# Designing a minibinder against TrpR, YerC/YecD

The target is a bacterial TrpR-like protein of the YerC/YecD family, and the sequence shown may be a single domain of it.

Target sequence: MTDQITSPQTTELFEAMLSLKTVDECRSFFRDLCTIGEIEAMTERFQVAKLIDQKIPYREISRQTGSSTATITRVAHWMHHGMGGYRLMLDRAT

Starting binder, 85 residues: SWQELGDEVEAMYQEKLAFIKFAKGVYEMVRGEYKEELKVSKKAGGLTQAAKEYAQMLKSMKADIPKDKAEAESLKKLAEWLYAQ

Predicted complex (target, then binder):
């Protein structure tokens, strides 16, 4: 069972994220916080989630994104059985 | 405590099992789409590019399942060891 991340330290990080106001601020903070590879992996997962939500067949998702079937399946699994975070963000984007 | 660590690893094991079940369902869904595409390939007189892509996807997914099962087995053994301490 996956529990929520609730330590004071992780809460402090999430509060810092909530204070970001622009894409440029996000770019700066995440570039300092993460490797390029971590940013690219997060970007890939979000794009895959968008395409799954649009009901695009997995074969086509793989073609469009270059993502492995393992990545696509893992994102789909979390969209169905995760914490609802993908659903939350995708609803706000539309 | 060893029991608390065991509980954490047991949760990882159960999550891995749930993922494997989900992944098998995705495999069967893609396999069904592949079968329909083979009908299109037959009418076209040869494998379509889509059919070739499905075959490659299914091959990759089939190779991943035993890796996930082996990981689950390792998690189960670790949890059992922690509970025995």
């Amino acid at each position: 069972m996956t529990d929520q991340i609730t330590s004071p330290q992780t809460t402090e990080l999430f509060e810092a994220m909530l204070s970001l106001k622009t894409v440029d601020e996000c770019r700066s903070f995440f570039r300092d916080l993460c490797t390029i590879g971590e940013i690219e992996a997060m970007t890939e997962r979000f794009q895959v989630a968008k395409l799954i939500d649009q009901k695009i067949p997995y074969r086509e998702i793989s073609r469009q994104t270059g993502s492995s079937t393992a990545t696509i399946t893992r994102v789909a699994h979390w969209m169905h059985h995760g914490m609802g975070g993908y659903r939350l963000m995708l609803d706000r984007a539309t | 405590s060893w029991q608390e660590l065991g509980d954490e690893v047991e949760a990882m094991y159960q999550e891995k099992l749930a993922f494997i079940k989900f992944a098998k369902g995705v495999y069967e869904m893609v396999r069904g789409e592949y079968k329909e595409e083979l009908k299109v390939s037959k009418k076209a007189g040869g494998l379509t590019q889509a059919a070739k892509e499905y075959a490659q996807m299914l091959k990759s997914m089939k190779a991943d399942i035993p890796k996930d099962k082996a990981e689950a087995e390792s998690l189960k053994k670790l949890a059992e060891w922690l509970y025995a301490q």

The site is mostly helical. It includes one stretch of the target from Pro57 to Arg63 and another from Thr69 to His81. At the start, the binder's first helix lays Phe19 and Phe22 around target Thr73 and His77, with Val26 and Met29 against target Tyr58. Its second helix mainly covers target Arg59 and Thr69.

All structures and binding effects here are computed, not measured. Each round mutates the current lead, the best binder so far.

## Round 1: Position 53

Could lysine in place of Glu53 weaken the interaction with the target? Yes, it is predicted to weaken it.

Glu53, on the second helix, lies against target Arg59 and forms a salt bridge with it. With lysine, the binder cannot be placed reliably. A positive charge facing the arginine is a plausible cause, and the starting design remains the lead.

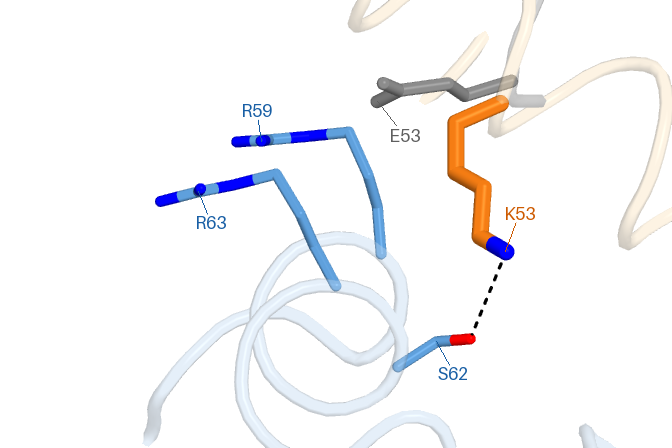
Lysine in place of Glu53 near target Arg59, Ser62 and Arg63, with the old side chain gray, the new one orange and target residues blue. Dashes in these pictures mark polar contacts in a single prediction; a bond that most other predictions lack is treated as absent in the text.

## Round 2: Positions 26 and 50

Are phenylalanine in place of Val26 and glutamate in place of Ala50 enhancing, neutral or detrimental for affinity? Neutral, by prediction.

Val26 touches only target Tyr58, while the larger ring also reaches Ile72, Thr73 and Ala76. Glu50 rests on target Arg59 as alanine does, without a salt bridge. Binder Glu33 picks up target Pro57, but binder Met29 leaves Tyr58. The broader packing brings no clear benefit, and neither mutation is kept.

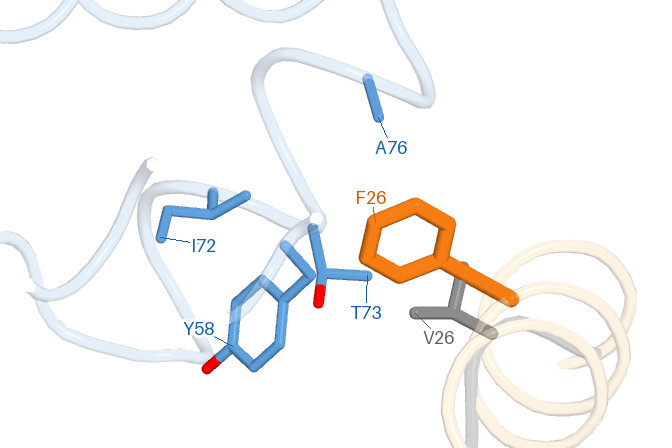
Phenylalanine in place of Val26, with target Tyr58, Ile72, Thr73 and Ala76.

## Round 3: Position 54

Is aspartate in place of Tyr54 better, worse or the same for binding? It is predicted to be better.

Tyrosine simply leans on target Arg59 from the second helix. Aspartate keeps that contact and adds a salt bridge. Binder Glu33 also pairs with Arg59, while binder Glu53 gives up its bridge. This arrangement of acids probably suits the positive arginine better, and Asp54 is carried forward.

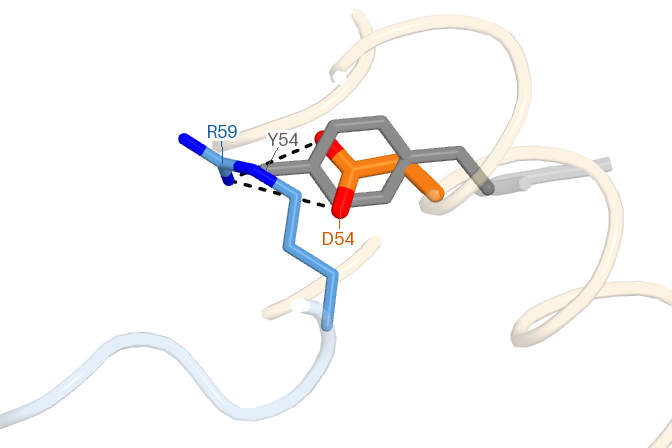
Aspartate in place of Tyr54, beside target Arg59.

## Round 4: Position 33

Could leucine in place of Glu33 weaken the interaction? Yes, predicted binding is far weaker.

Glu33 reaches from the first helix to pair with target Arg59. Leucine cannot form that salt bridge, and no dependable bound arrangement emerges. Either the lost charge or a greasy group in a polar setting could be responsible. Glu33 stays.

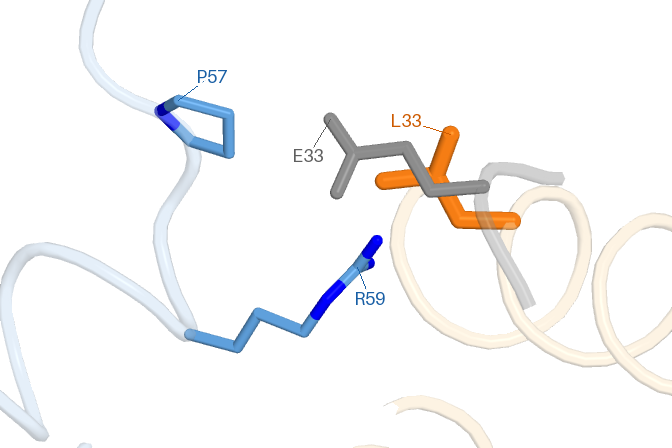
Leucine in place of Glu33, with target Pro57 and Arg59.

## Round 5: Position 68

How would you classify glutamate in place of Asp68: enhancing, neutral or detrimental? Its computed effect is neutral.

Asp68, on the second helix, has no lasting contact with the target. Glutamate is one carbon longer and forms a salt bridge with target Arg74. Meanwhile, binder Asp54 loses its packing against target Arg59, which may offset the gain. The lead is unchanged.

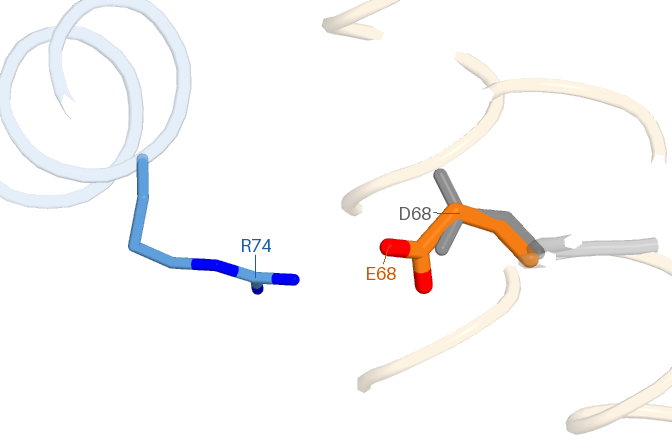
Glutamate in place of Asp68, with target Arg74.

## Round 6: Position 64

Does asparagine in place of Asp64 make binding better, worse or the same? About the same, in the prediction.

Asp64 only grazes target Thr69 and Ala70. The neutral amide makes a hydrogen bond to Thr69, and binder Ser60 settles against that threonine too. A surface hydrogen bond competes with water, which may explain the lack of benefit. The mutation is set aside.

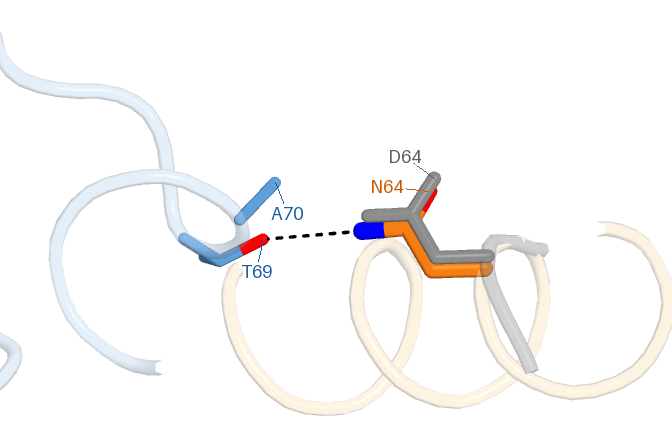
Asparagine in place of Asp64, with target Thr69 and Ala70.

## Round 7: Positions 18 and 26

Could lysine in place of Ala18, with glutamate in place of Val26, weaken the interaction? Unlikely; it is expected to stay similar.

Position 18 skims target His77 with either side chain. Glu26 preserves valine's packing against target Tyr58 and adds a hydrogen bond to it. Binder Val30 also meets Tyr58, and binder Ser60 and Asp64 gain contacts with target Thr69. These contacts do not explain the unchanged result, and the pair is not adopted.

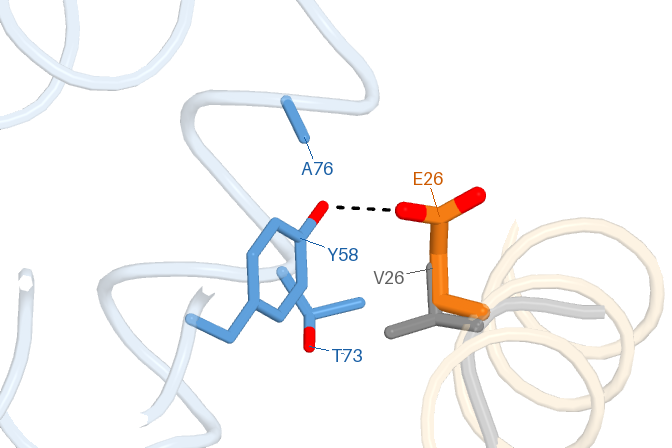
Glutamate in place of Val26, with target Tyr58, Thr73 and Ala76.

## Round 8: Position 22

Is serine in place of Phe22 enhancing, neutral or detrimental? It is neutral for modelled affinity.

The ring spans target Thr73, Ala76, His77 and His80. Serine retains only His77, to which it also forms a hydrogen bond. Elsewhere, binder Val26, Val30 and Glu33 gain packing against target Thr73, Tyr58 and Pro57, respectively, perhaps making up for the missing ring. The lead keeps Phe22.

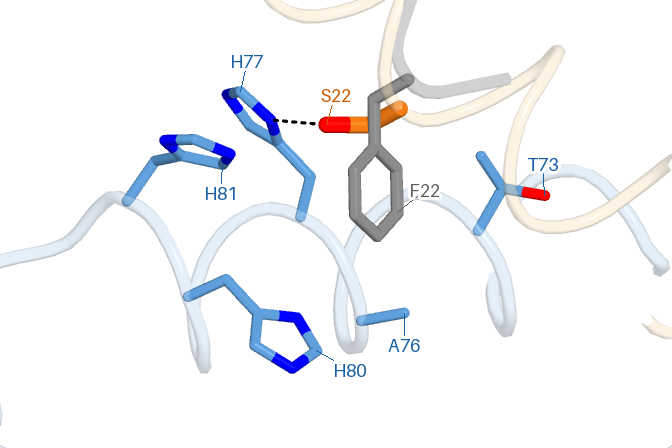
Serine in place of Phe22, with target Thr73, Ala76, His77, His80 and His81.

## Round 9: Positions 26 and 68

With glutamate in place of both Val26 and Asp68, is the variant better than, worse than or the same as the current lead? Its predicted binding is better.

Glu26 adds a hydrogen bond to the packing against target Tyr58, and Glu68 bridges to target Arg74, which aspartate does not. Binder Val30 and Met61 close in on Tyr58, and binder Ser60 on target Thr69.

Glu68 alone is neutral in round 5, as is Glu26 alongside Lys18 in round 7. The gain may therefore need both glutamates, although Glu26 is not tested alone. Both join Asp54 in the lead.

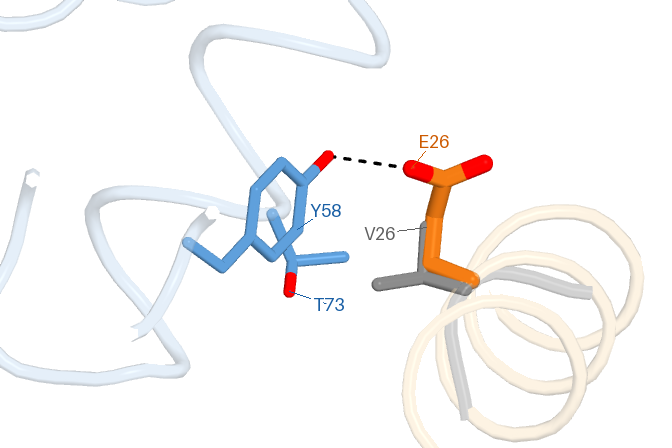
Glutamate in place of Val26, with target Tyr58 and Thr73.

## Round 10: Positions 22 and 50

Could proline in place of Phe22, with glutamine in place of Ala50, weaken the interaction? Yes, the predicted loss is large.

In the lead, Phe22 covers the target patch from Thr73 to His81, and Ala50 touches target Arg59. The variant has no trustworthy placement and is dropped. Since serine is tolerated at 22 and glutamate at 50, proline disrupting the first helix is a reasonable suspicion, but the two mutations are not separated.

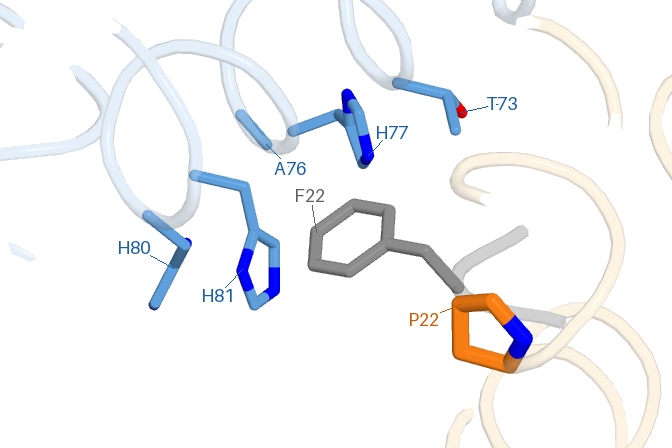
Proline in place of Phe22, overlaid on the earlier design's pose, with target Thr73, Ala76, His77, His80 and His81.

## Round 11: Positions 26 and 54

Are valine in place of Glu26 and tyrosine in place of Asp54 enhancing, neutral or detrimental? Detrimental to computed affinity.

Both original residues still touch their partners, but the hydrogen bond to target Tyr58 and the salt bridge from position 54 to target Arg59 disappear. Binder Val30, Ser60 and Met61 lose packing contacts, and binder Glu15 approaches the similarly charged target Asp3. Binder Glu53 regains its bridge to Arg59, apparently without making up the difference. Glu26 and Asp54 stay.

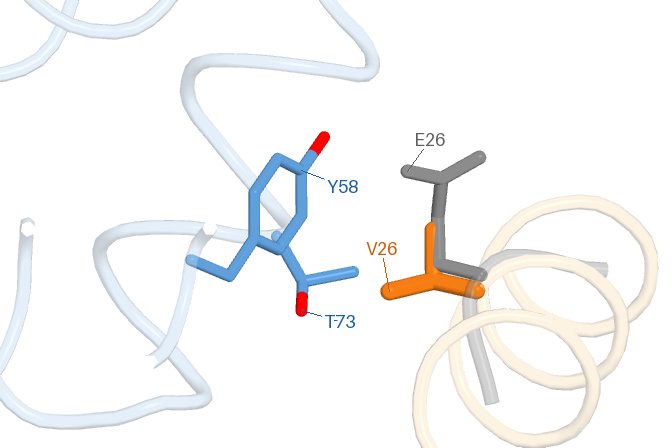
Valine in place of Glu26, with target Tyr58 and Thr73.

## Round 12: Position 33

Is glutamine in place of Glu33 better, worse or the same for binding? It is modelled as about the same.

The salt bridge to target Arg59 goes, and glutamine just brushes target Pro57. That bridge thus seems dispensable in this lead. The loss with leucine in round 4 may owe more to its hydrophobic character than to the missing charge. The lead retains Glu33.

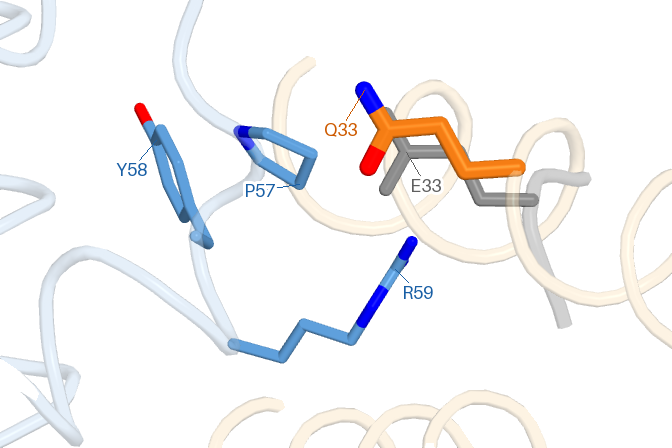
Glutamine in place of Glu33, with target Pro57, Tyr58 and Arg59.

## Round 13: Positions 19 and 26

Could asparagine in place of Phe19, with isoleucine in place of Glu26, weaken the interaction? Yes, it is expected to be much weaker.

Phe19 lies across target Thr73, Arg74 and His77, a surface that small, polar asparagine is unlikely to cover. Isoleucine cannot reproduce the hydrogen bond from Glu26 to target Tyr58. The variant's position on the target becomes uncertain, and either mutation could contribute. Neither is kept.

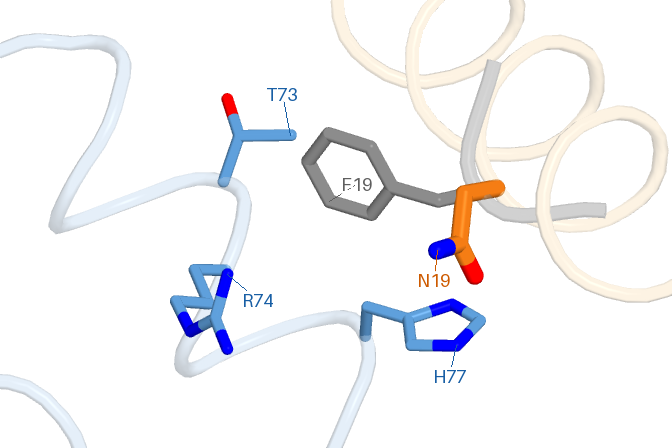
Asparagine in place of Phe19, with target Thr73, Arg74 and His77.

## Round 14: Position 56

Would you call glutamate in place of Gln56 enhancing, neutral or detrimental? The prediction is neutral.

Neither side chain engages the target consistently from this spot on the second helix. Extra negative charge seems to offer little without a partner, so Gln56 remains.

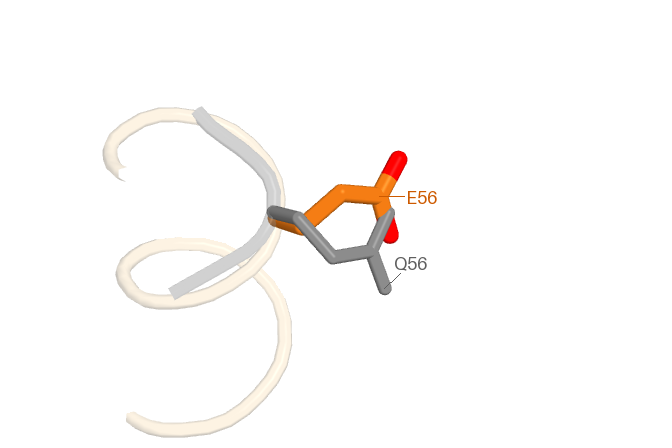
Glutamate in place of Gln56, with no target residue near enough to show.

## Round 15: Position 64

Does leucine in place of Asp64 leave binding better, worse or the same? Computed binding is about the same.

In the current lead, Asp64 forms a hydrogen bond to target Thr69. Leucine trades it for nonpolar contact with target Ala70, and binder Ser60 also loses its hydrogen bond to Thr69. The exchange appears roughly even and is not carried forward.

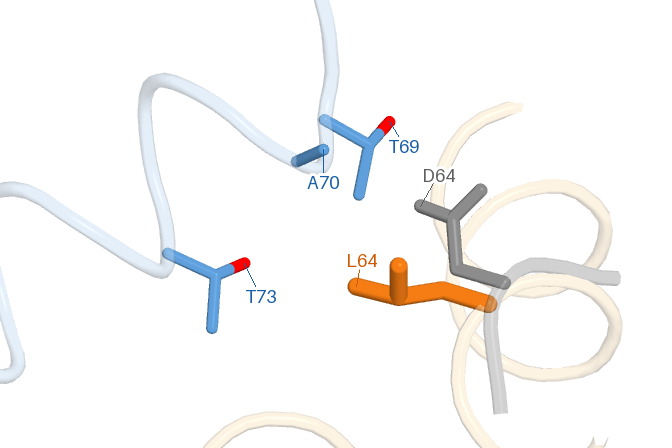
Leucine in place of Asp64, with target Thr69, Ala70 and Thr73.

## Round 16: Positions 19 and 50

Could histidine in place of Phe19, with tryptophan in place of Ala50, weaken the interaction? Yes, predicted binding falls sharply.

No convincing complex emerges. Histidine is smaller and more polar than the ring lying on target Thr73, Arg74 and His77, while tryptophan may crowd target Arg59 where alanine fits. As in round 13, replacing Phe19 accompanies a large loss, but a second mutation clouds the cause. The lead stands.

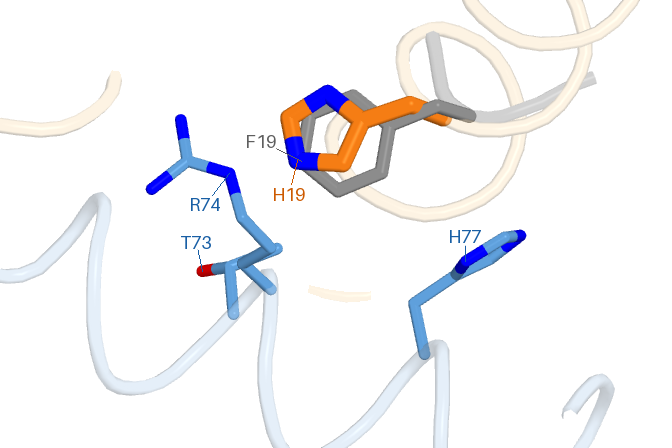
Histidine in place of Phe19, overlaid on the earlier design's pose, with target Thr73, Arg74 and His77.

## Round 17: Position 66

Is lysine in place of Pro66 enhancing, neutral or detrimental? It is strongly enhancing for predicted affinity.

Neither residue holds a contact with the target, so the effect appears indirect. Nearby, binder Asp64 now nestles against target Ala70 and forms a hydrogen bond to its backbone. Proline lacks the backbone hydrogen that helices use for bonding, so replacing it may let this part of the second helix fit the target better. Lys66 enters the lead.

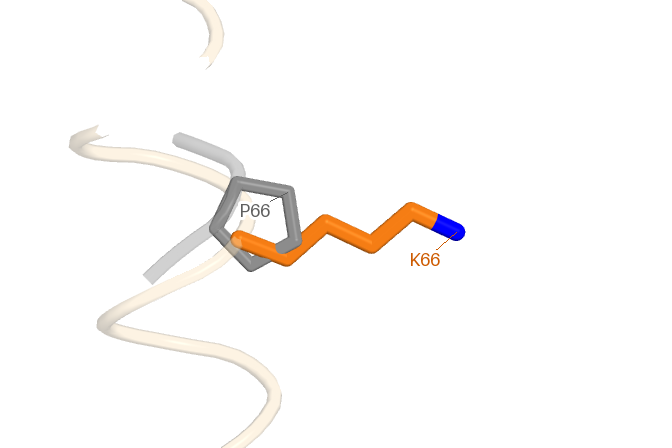
Lysine in place of Pro66, with no target residue near enough to show.

## Round 18: Position 29

Is lysine in place of Met29 better, worse or the same for binding? It is expected to be about the same.

Met29 touches target Tyr58 from the first helix, whereas lysine finds no stable partner. Binder Glu26, Val30, Met57 and Met61 still surround the tyrosine, which may make methionine dispensable. The mutation is not kept.

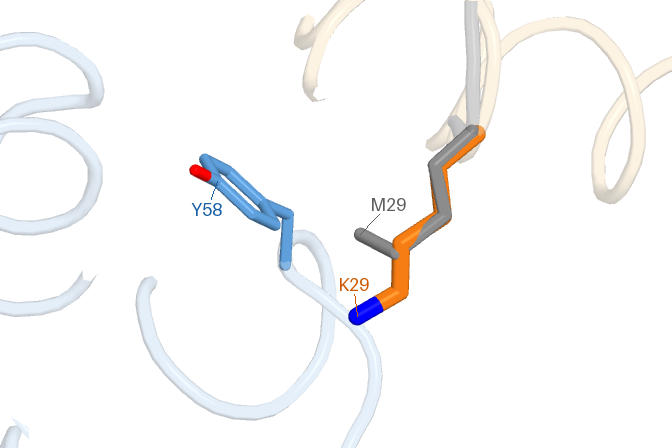
Lysine in place of Met29, with target Tyr58.

## The final design

The best design is the lead from round 17, which is predicted to bind far better than the start and has a confidently modelled interface. It carries glutamate in place of Val26, aspartate in place of Tyr54, lysine in place of Pro66 and glutamate in place of Asp68.

Final sequence: SWQELGDEVEAMYQEKLAFIKFAKGEYEMVRGEYKEELKVSKKAGGLTQAAKEDAQMLKSMKADIKKEKAEAESLKKLAEWLYAQ

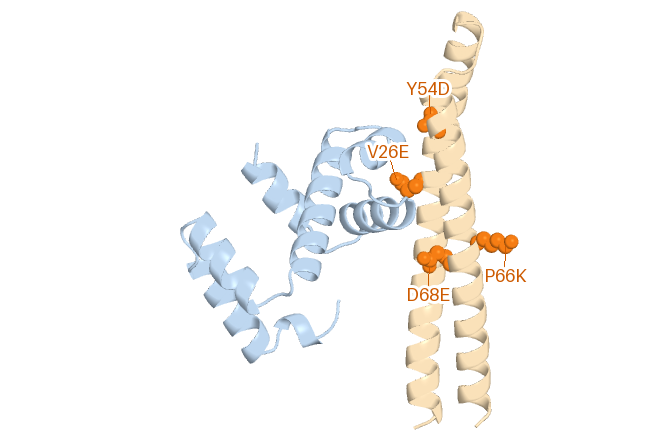
The whole final complex, with the target pale blue, the binder pale orange and side chains that differ from the start as orange spheres.

## What this target wants from a binder

The predictions favor acidic side chains with specific partners: binder Asp54 at target Arg59 and, in combination, binder Glu26 at target Tyr58 and binder Glu68 at target Arg74. In the final model, binder Glu53 also pairs with target Arg63.

Nonpolar packing carries much of the rest. Binder Phe19 and Phe22 cover the target helix around Thr73 and His77. Phe19 seems the ring to preserve, although it is never changed alone. Binder Val30, Met57 and Met61 gather around target Tyr58, while the small polar binder residues Ser60 and Asp64 form hydrogen bonds in the region of target Thr69 and Ala70. Lysine is strongly favored over proline at binder position 66, probably for reasons of backbone shape.

Binder positions 29, 56 and 64 tolerate the substitutions tried. The predictions argue against a positive charge at 53 and leucine at 33 and, less directly, against proline at 22 or a smaller, more polar side chain at 19.